Nanobody mutations against a Rhodobacterales response regulator

The target is a response regulator from Rhodobacterales, possibly a single domain of it: MKDRAVLCLDDEVLVAIDMADMLSENGFSDVSTAFTLRSAAELLERKEIGLAILDVNLGHGETSFEIARRVEEAGGTVVFASGYGAAQLPEEFRGNTILSKPIHERALTAALDRLE

The starting nanobody, numbered sequentially rather than by an antibody scheme: QVQLQESGGGLVQAGGSLRLSCAVSGSIFSSSTMDWYRQAPGKQRELVASLNPGGSTYYADSVKGRFTITRDNAKNTVYLQMNSLKPEDTAVYYCHALYAYQDTPGLLSHYWGQGTQVTVSS

Modelled complex:
């Protein structure tokens, strides 16, 4: 699992970088950061993502749900990050893990352990 | 698929030398910033040396003058020459590549090797 590519998507640059650092420290060997829907979509054209950590709200009324759909349709796993609870998620993502920002390493590790 | 493979680690006496190698599969090597990190037991991973595609280098203060990072683009390999080794250099050393996608500003990929153990005995 940890050889599979990971996408961290958050419009807040430092948040995406911090998440990527935590994933690298957890043994993921291929971790990408994207800050916009466009750059995330471009990454999906270039590699298969096995795990995506996606901020729900990307600013300017945009959400990460289309990226989430594409990752799951390709067989990957999606974890959402949000300052708000699961009430933000469409019904299709009701069962997905959601982590409350700010995400600390213990919360990330616990979520990753449950996903295996 | 991009993969990084370290080699050259081992046991060495204080004052000795080692050269680590990291071979990179895939086409991203010549455009990537190549780094060496290390992690001692119970400590956070730290950046040791970095070499950008343009040839600029960085070294942690603890290794300046003793360690040298170089790359060979023809072999897709980055090296860390470690001289005058001290017991405090004992750690797992990780190769890291940072690839910035030229046509997609803000998109970055981080690639990590599995690590190679360096043990410096007194």
């Amino acid at each position: 699992m940890k050889d599979r590519a990971v996408l961290c998507l958050d419009d807040e640059v430092l948040v995406a970088i911090d998440m990527a650092d935590m994933l690298s420290e957890n043994g993921f060997s291929d971790v990408s950061t994207a800050f916009t829907l466009r750059s995330a979509a471009e990454l999906l054209e270039r590699k298969e993502i096995g795990l995506a950590i996606l901020d729900v709200n990307l600013g300017h009324g945009e959400t990460s749900f289309e990226i989430a759909r594409r990752v799951e349709e390709a067989g990957g796993t999606v974890v959402f990050a949000s300052g708000y609870g699961a009430a933000q998620l469409p019904e299709e993502f009701r069962g997905n893990t959601i982590l409350s920002k700010p995400i600390h390493e213990r919360a990330l590790t616990a979520a990753l352990d449950r996903l295996e | 698929q991009v993969q990084l493979q370290e080699s050259g680690g081992g046991l060495v006496q204080a004052g000795g030398s080692l050269r680590l190698s990291c071979a990179v599969s895939g086409s991203i090597f010549s455009s990537s910033t190549m780094d060496w990190y290390r992690q001692a037991p119970g400590k956070q991973r730290e950046l040791v040396a970095s070499l950008n595609p343009g040839g600029s280098t960085y070294y942690a203060d603890s290794v300046k003058g003793r360690f040298t990072i170089t790359r060979d683009n023809a072999k897709n390999t980055v090296y860390l020459q470690m001289n005058s080794l001290k017991p405090e250099d004992t750690a797992v050393y990780y190769c890291h590549a940072l690839y910035a996608y030229q046509d997609t500003p803000g998109l970055l990929s981080h690639y990590w090797g599995q690590g190679t153990q360096v043990t410096v005995s007194s």

All structures and all shifts in binding described here come from computation, and none has been checked by experiment.

1. The first step makes T104V, L107R, S109F and Y111F in the binder's CDR3. T104 rests against target S39 and E42, and L107 against target A34 and L43. S109 and Y111 both hydrogen-bond to target K47, with S109 also bonding to S32 and Y111 lying against D30. Predicted affinity falls sharply, and the starting design stays. The model cannot place the variant reliably. A charge in a hydrophobic site and the loss of the hydroxyls facing K47 are both plausible causes.

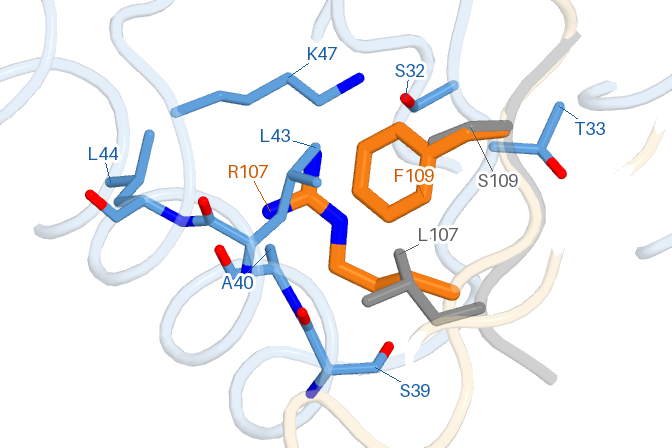
L107R and S109F, overlaid on the earlier pose near target S32, L43 and K47, with old side chains gray, new ones orange and target residues blue. Each close-up shows one of several predicted models, with close polar atoms joined by dashes; the description keeps to bonds found in a majority of the models.

2. Next come L108M and H110Y. Binder L108 and H110 make backbone hydrogen bonds to T33 and V31 of a target strand, and H110 also leans on V31. Computed binding goes up, and this becomes the best design so far. The backbone pairing persists, while Y110 now lies against target A20 and T33 and hydrogen-bonds to T33. M108 adds no contact, so the likelier contributor is the tyrosine, whose longer reach bridges strand and helix.

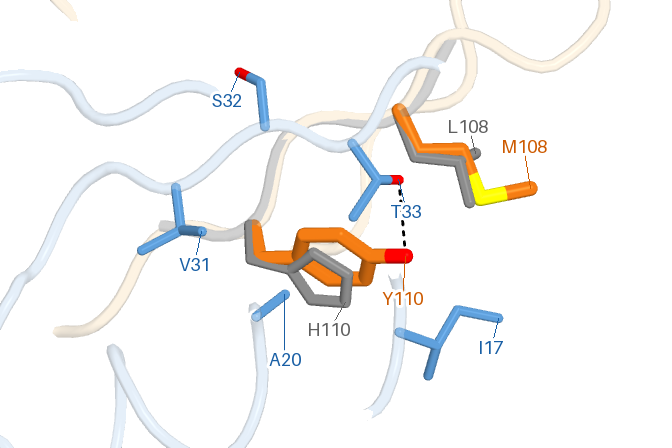
H110Y and L108M, with target A20, V31 and T33.

3. This step combines D103A, G106R, S109L and Y110R. Binder D103 only grazes target R46, as G106 does T33 and F35, while S109 bonds to S32 and K47 and Y110 spans A20 and T33. The set is computed to be strongly unfavorable and is dropped. No dependable pose emerges. Leucine cannot make the serine's side-chain hydrogen bonds, and arginine may be a poor substitute for the ring at 110.

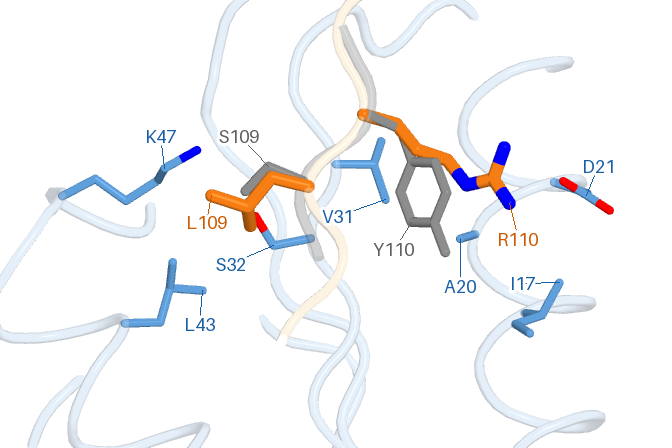
Y110R and S109L, overlaid on the earlier pose near target A20, S32 and K47.

4. M108L and Y110L change the binder residues paired with target T33 and V31, including the ring that reaches A20. Predicted affinity falls, so the step 2 design stays. Both backbone bonds survive, but L110 loses the tyrosine's contacts with A20 and T33. Since position 108 interacts as before, the likely reason is that leucine is too short and lacks a hydroxyl at 110.

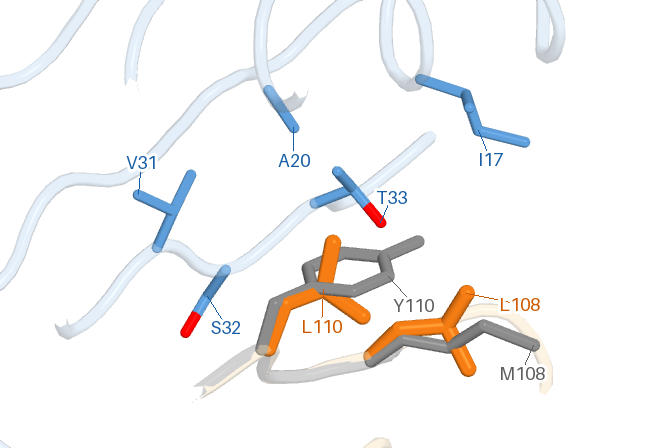
Y110L and M108L, with target A20, V31 and T33.

5. The mutations are P105G, L107V, Y110E and Y111F. Binder P105 brushes target S39, L107 covers A34 and L43, Y110 bonds to T33, and Y111 bonds to K47. By the model, this variant is far less likely to bind, and it is set aside. Its placement is uncertain. Glycine may loosen the loop, and glutamate brings a charge to an already acidic surface.

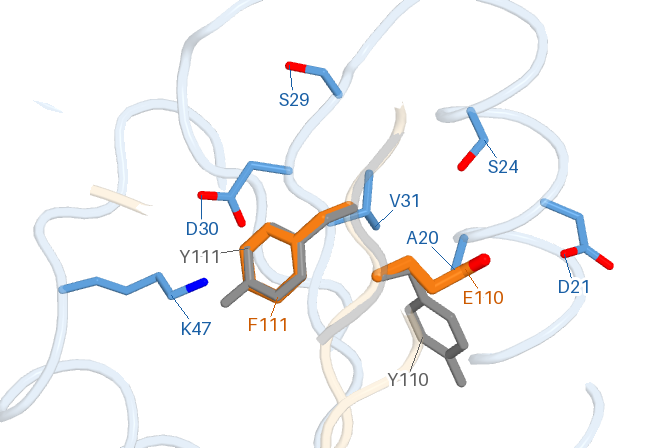
Y110E and Y111F, overlaid on the earlier pose near target D21, D30 and K47.

6. Here the binder takes Y101R, T104S, L107R and Y110Q. Y101, T104 and L107 line a target helix at R46, at S39 and E42, and at L43, respectively, while Y110 sits over A20 and T33. Computed binding drops steeply, and nothing is kept. Without a trustworthy complex the cause is a guess, but R101 could repel target R46, and R107 again replaces a hydrophobic contact with a charge.

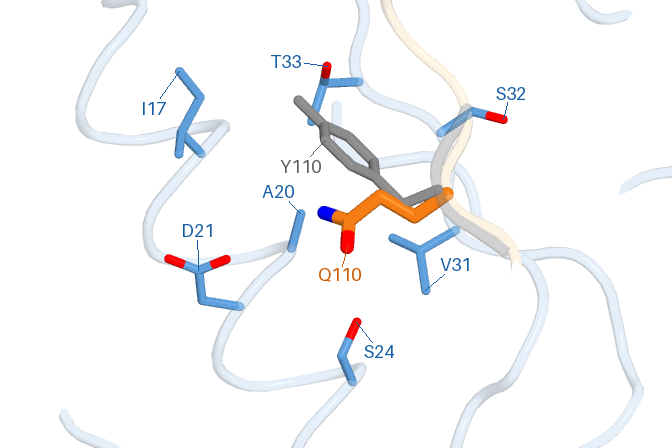
Y110Q, overlaid on the earlier pose near target A20, V31 and T33.

7. Y101L, G106Q, M108L and Y110T are tried together. Binder Y101 lies along target R46, G106 skims T33 and F35, M108 pairs with the T33 backbone, and Y110 reaches A20. The combination is predicted to be very harmful and is discarded. The model settles on no clear pose. Losing two aromatic rings probably matters more than restoring the original leucine at 108.

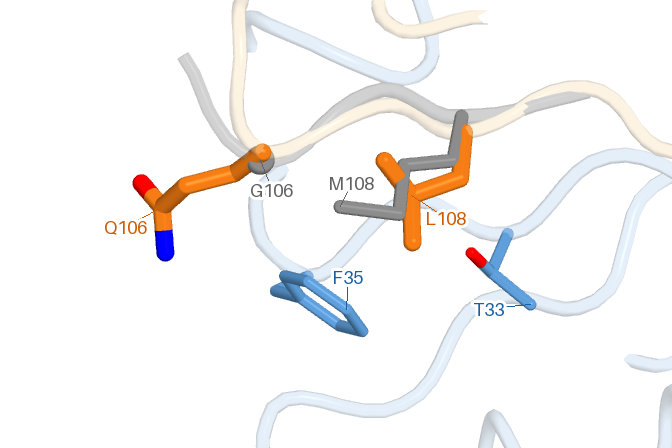
G106Q and M108L, overlaid on the earlier pose near target T33 and F35.

8. D103Y and G106I alter binder residues that make only glancing contact, with target R46 and with T33 and F35. Predicted affinity falls a long way, leaving the step 2 design in place. There is no reliable pose, and such light contacts do not explain the loss. Perhaps the loop needs glycine's backbone freedom, or has no room for the added bulk.

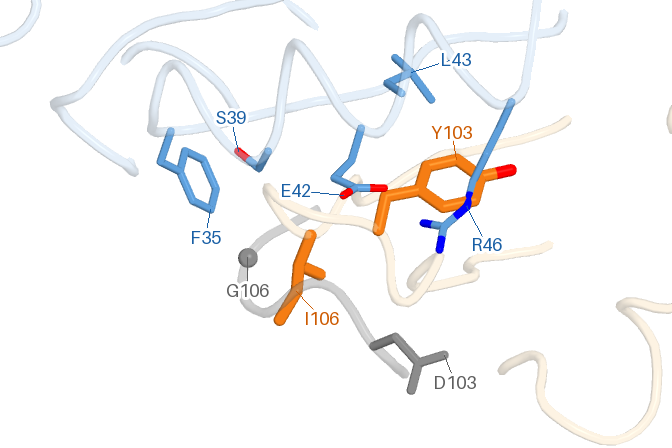
G106I and D103Y, overlaid on the earlier pose near target F35, L43 and R46.

9. This step brings Y101T, G106F, L107R and S109R. Binder Y101 meets target R46, G106 passes close to F35, L107 sits on A34 and L43, and S109 bonds to S32 and K47. The result is computed to be highly unfavorable and is not carried forward. The variant cannot be placed with confidence. Its new arginines would lie near target R46 and K47, so repulsion may contribute.

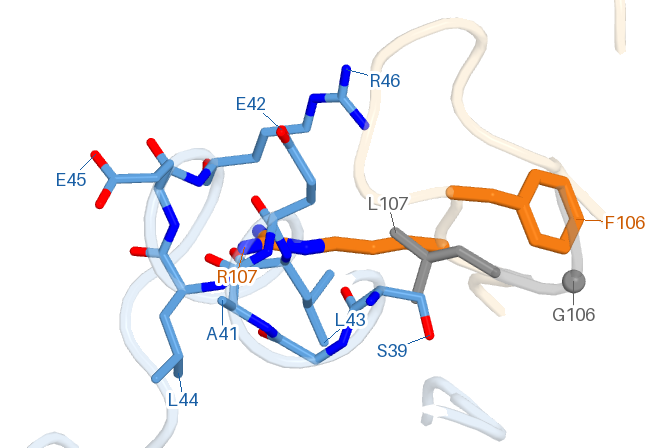
G106F and L107R, overlaid on the earlier pose near target S39, L43 and R46.

10. L107V, S109D, Y110H and Y111W all fall in the binder stretch that follows the target strand, touching A34, S32, T33 and D30 in turn. Computed binding goes far down, and the set is dropped. No convincing pose results. Aspartate might in principle pair with target K47, but any benefit is hidden in a variant that also shortens 107 and gives up both tyrosine hydroxyls.

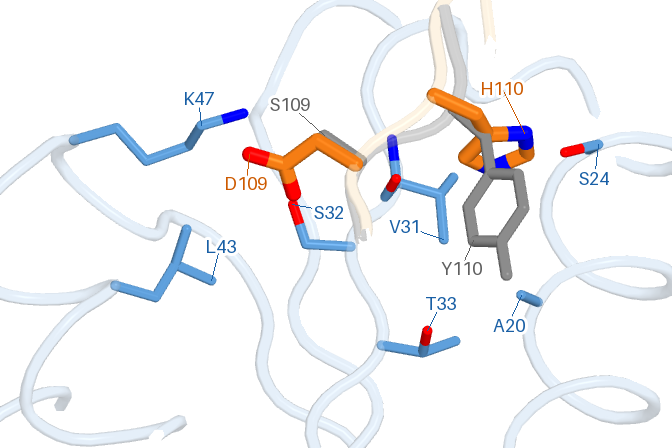
Y110H and S109D, overlaid on the earlier pose near target S32, T33 and K47.

11. Next are D103P, T104W, L107D and Y111Q. Binder D103 is at the edge of target R46, T104 against S39 and E42, L107 against A34 and L43, and Y111 against D30 and K47. The model finds binding much less likely, so the step 2 design stays. The complex is poorly defined. Burying aspartate against hydrophobic side chains would be costly, and tryptophan may be too large for 104.

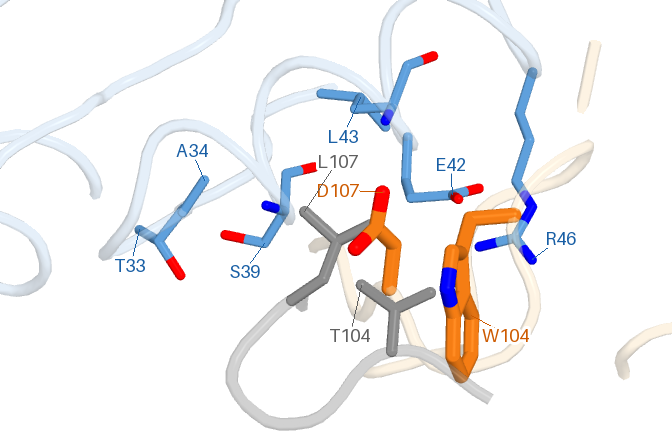
L107D and T104W, overlaid on the earlier pose near target A34, E42 and L43.

12. This step makes S56T in CDR2 with A100R, T104V and M108L in CDR3. Binder S56 and A100 have no consistent target contact, T104 rests on S39 and E42, and M108 pairs with the T33 backbone. Predicted affinity rises, making this the best design so far, and all four mutations are carried forward. T56 and R100 make no lasting contact either, and V104 and L108 keep the same partners, but binder D103 now forms a salt bridge with target R46. The loop may have settled more favorably against the helix, though no single mutation can be credited.

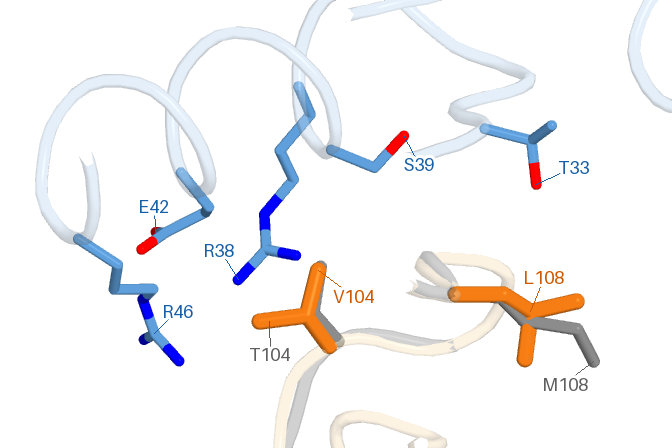
T104V and M108L, with target T33, S39 and E42.

13. The mutations are Y101E, L108H, S109Q and Y110H. Binder Y101 lies along target R46, while L108, S109 and Y110 hydrogen-bond to the strand from V31 to T33. They are predicted to be severely harmful, and the step 12 design stays. The pose is unresolved. Histidine at 110 probably gives back the contacts gained in step 2, and glutamine may overshoot the serine's partners.

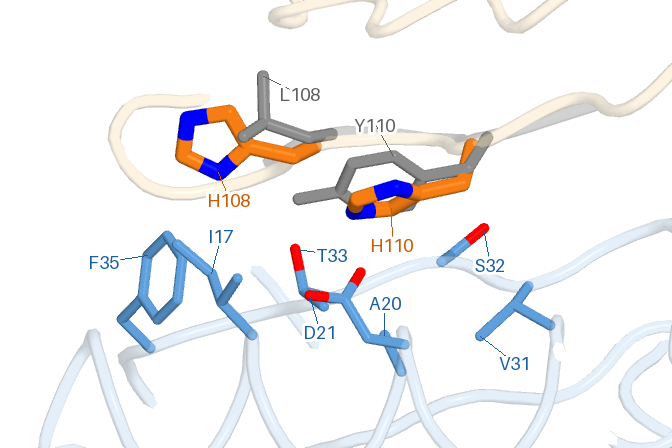
Y110H and L108H, with target A20, V31 and T33.

14. Y101S and D103S change the binder residues that hold target R46, one by packing and the other by a salt bridge. Computed binding falls heavily, and the pair is rejected. The model offers no firm pose. Serine supplies neither a broad ring nor a negative charge, which suggests that the grip on R46 matters, without showing which part matters more.

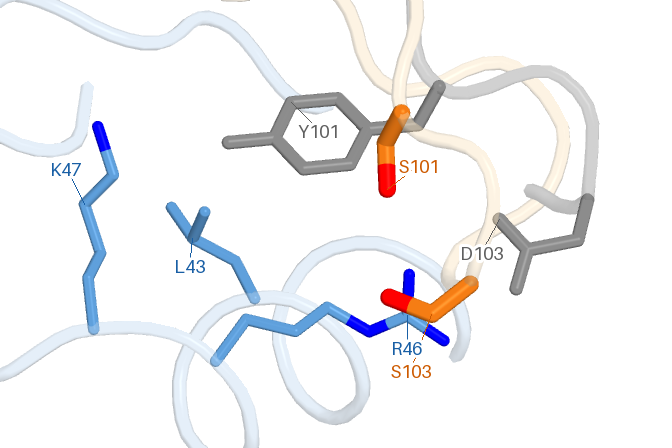
Y101S and D103S, overlaid on the earlier pose near target L43, R46 and K47.

15. L107S and Y111M replace the binder leucine on target A34 and L43 and the tyrosine that touches D30 and bonds to K47. The pair is computed to be very unfavorable and is not kept. S107 trades its hydrophobic contacts for a hydrogen bond to the T33 backbone, and M111 keeps D30 but loses K47. Elsewhere, binder Q1 and Y99 pick up target K47, and Y101 picks up L43. However, V104 leaves S39, and the S109 bond to K47 and the Y110 side-chain bond to T33 disappear. The interface seems to rearrange without making up for what it loses.

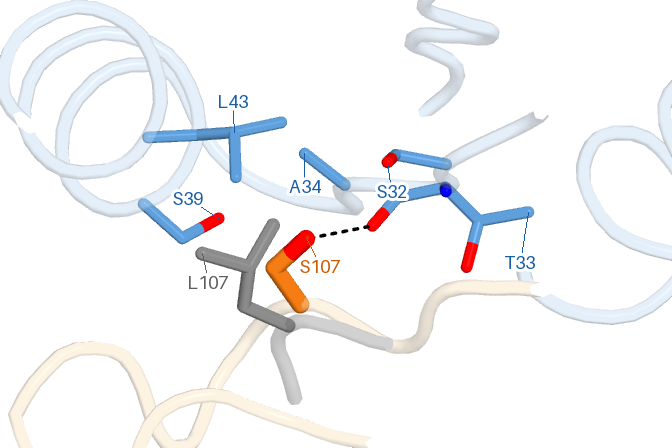
L107S, with target T33, A34 and L43.

16. Here the binder takes D103P, V104I, G106Q and S109N. D103 pairs with target R46, V104 sits on S39 and E42, G106 lightly brushes T33 through F35, and S109 bonds to S32 and K47. Predicted affinity plunges, and the step 12 design stays. No reliable placement is found. Proline removes the salt bridge and constrains the backbone, while the other mutations add bulk where space may be tight.

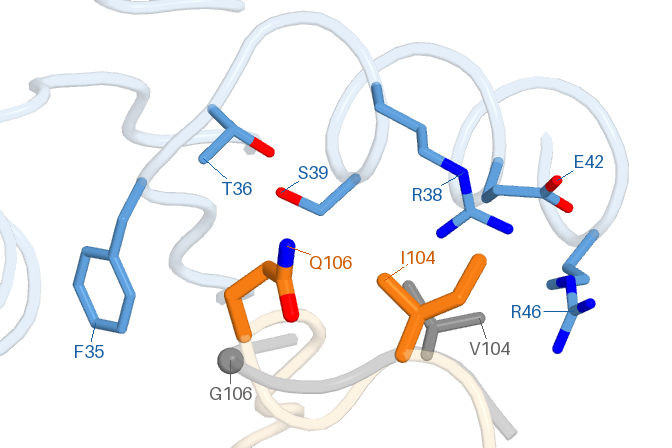
V104I and G106Q, overlaid on the earlier pose near target F35, S39 and E42.

17. Y101D and Y111T replace the binder tyrosines that meet target R46 and target D30 and K47. By the model, the variant is much less likely to bind, and it is discarded. Its pose is uncertain. An acid near R46 looks complementary, but these short side chains probably cannot cover the surface that the rings do.

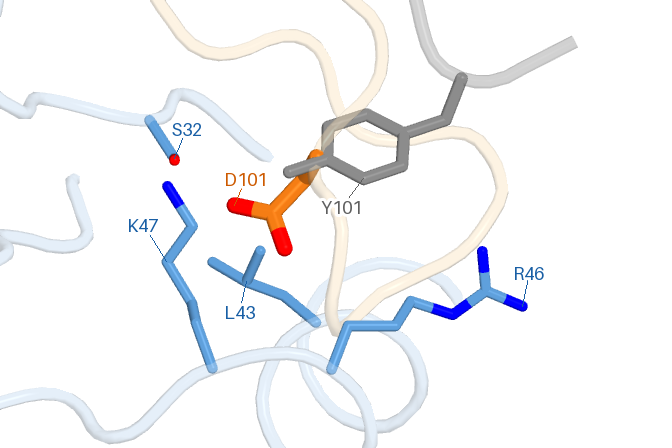
Y101D, overlaid on the earlier pose near target L43, R46 and K47.

18. Y101N and Y111F revisit the binder's ring against target R46 and its hydrogen bond to K47. Computed binding goes down sharply, and neither mutation is kept. Again there is no dependable complex. F111 keeps a ring but cannot bond to K47, and N101 has little surface to offer R46, so either could be responsible.

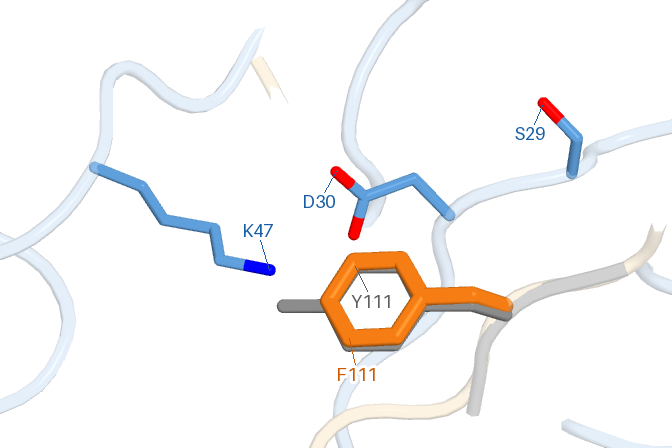
Y111F, overlaid on the earlier pose near target S29, D30 and K47.

The best design overall comes from step 12 and differs from the start by S56T, A100R, T104V and H110Y. It has a confidently modelled interface and much higher predicted affinity than the starting nanobody.

Its sequence is: QVQLQESGGGLVQAGGSLRLSCAVSGSIFSSSTMDWYRQAPGKQRELVASLNPGGTTYYADSVKGRFTITRDNAKNTVYLQMNSLKPEDTAVYYCHALYRYQDVPGLLSYYWGQGTQVTVSS

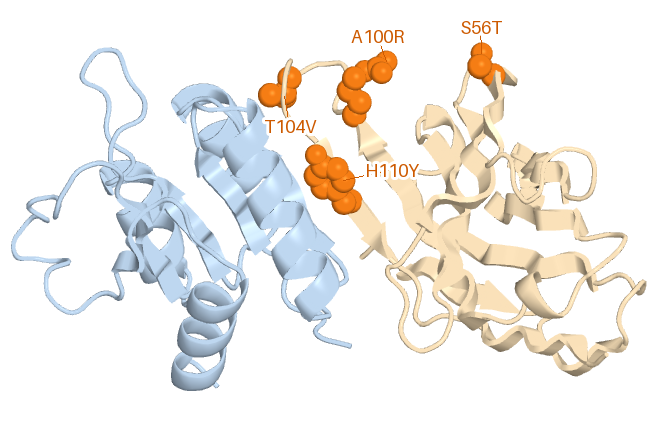
The whole final complex, with the target pale blue, the binder pale orange and side chains that differ from the start as orange spheres.

Against this target, the predictions favor a CDR3 that pairs with the exposed strand and grips the neighboring helices. Binder L108, Y110 and framework W112 make backbone bonds to target T33, V31 and S29, and W112 also packs against and bonds to S24. Position 108 accepts leucine or methionine, while 110 does best with tyrosine, which reaches A20 and bonds to T33. Target K47 is met by a small hydroxyl at binder 109, which also bonds to S32, and by tyrosine at 111, which also covers D30. Along the helix, the favored binder residues are leucine at 107 for target A34 and L43, a compact valine at 104 for S39 and E42, and tyrosine at 101 with aspartate at 103 for R46.

The predictions argue against charged or smaller residues at binder 107, bulk at 106 or 109, loss of the acid at 103, and replacing the tyrosines at 101, 110 or 111. Every mutation was tried in company, so these preferences are inferred from combinations.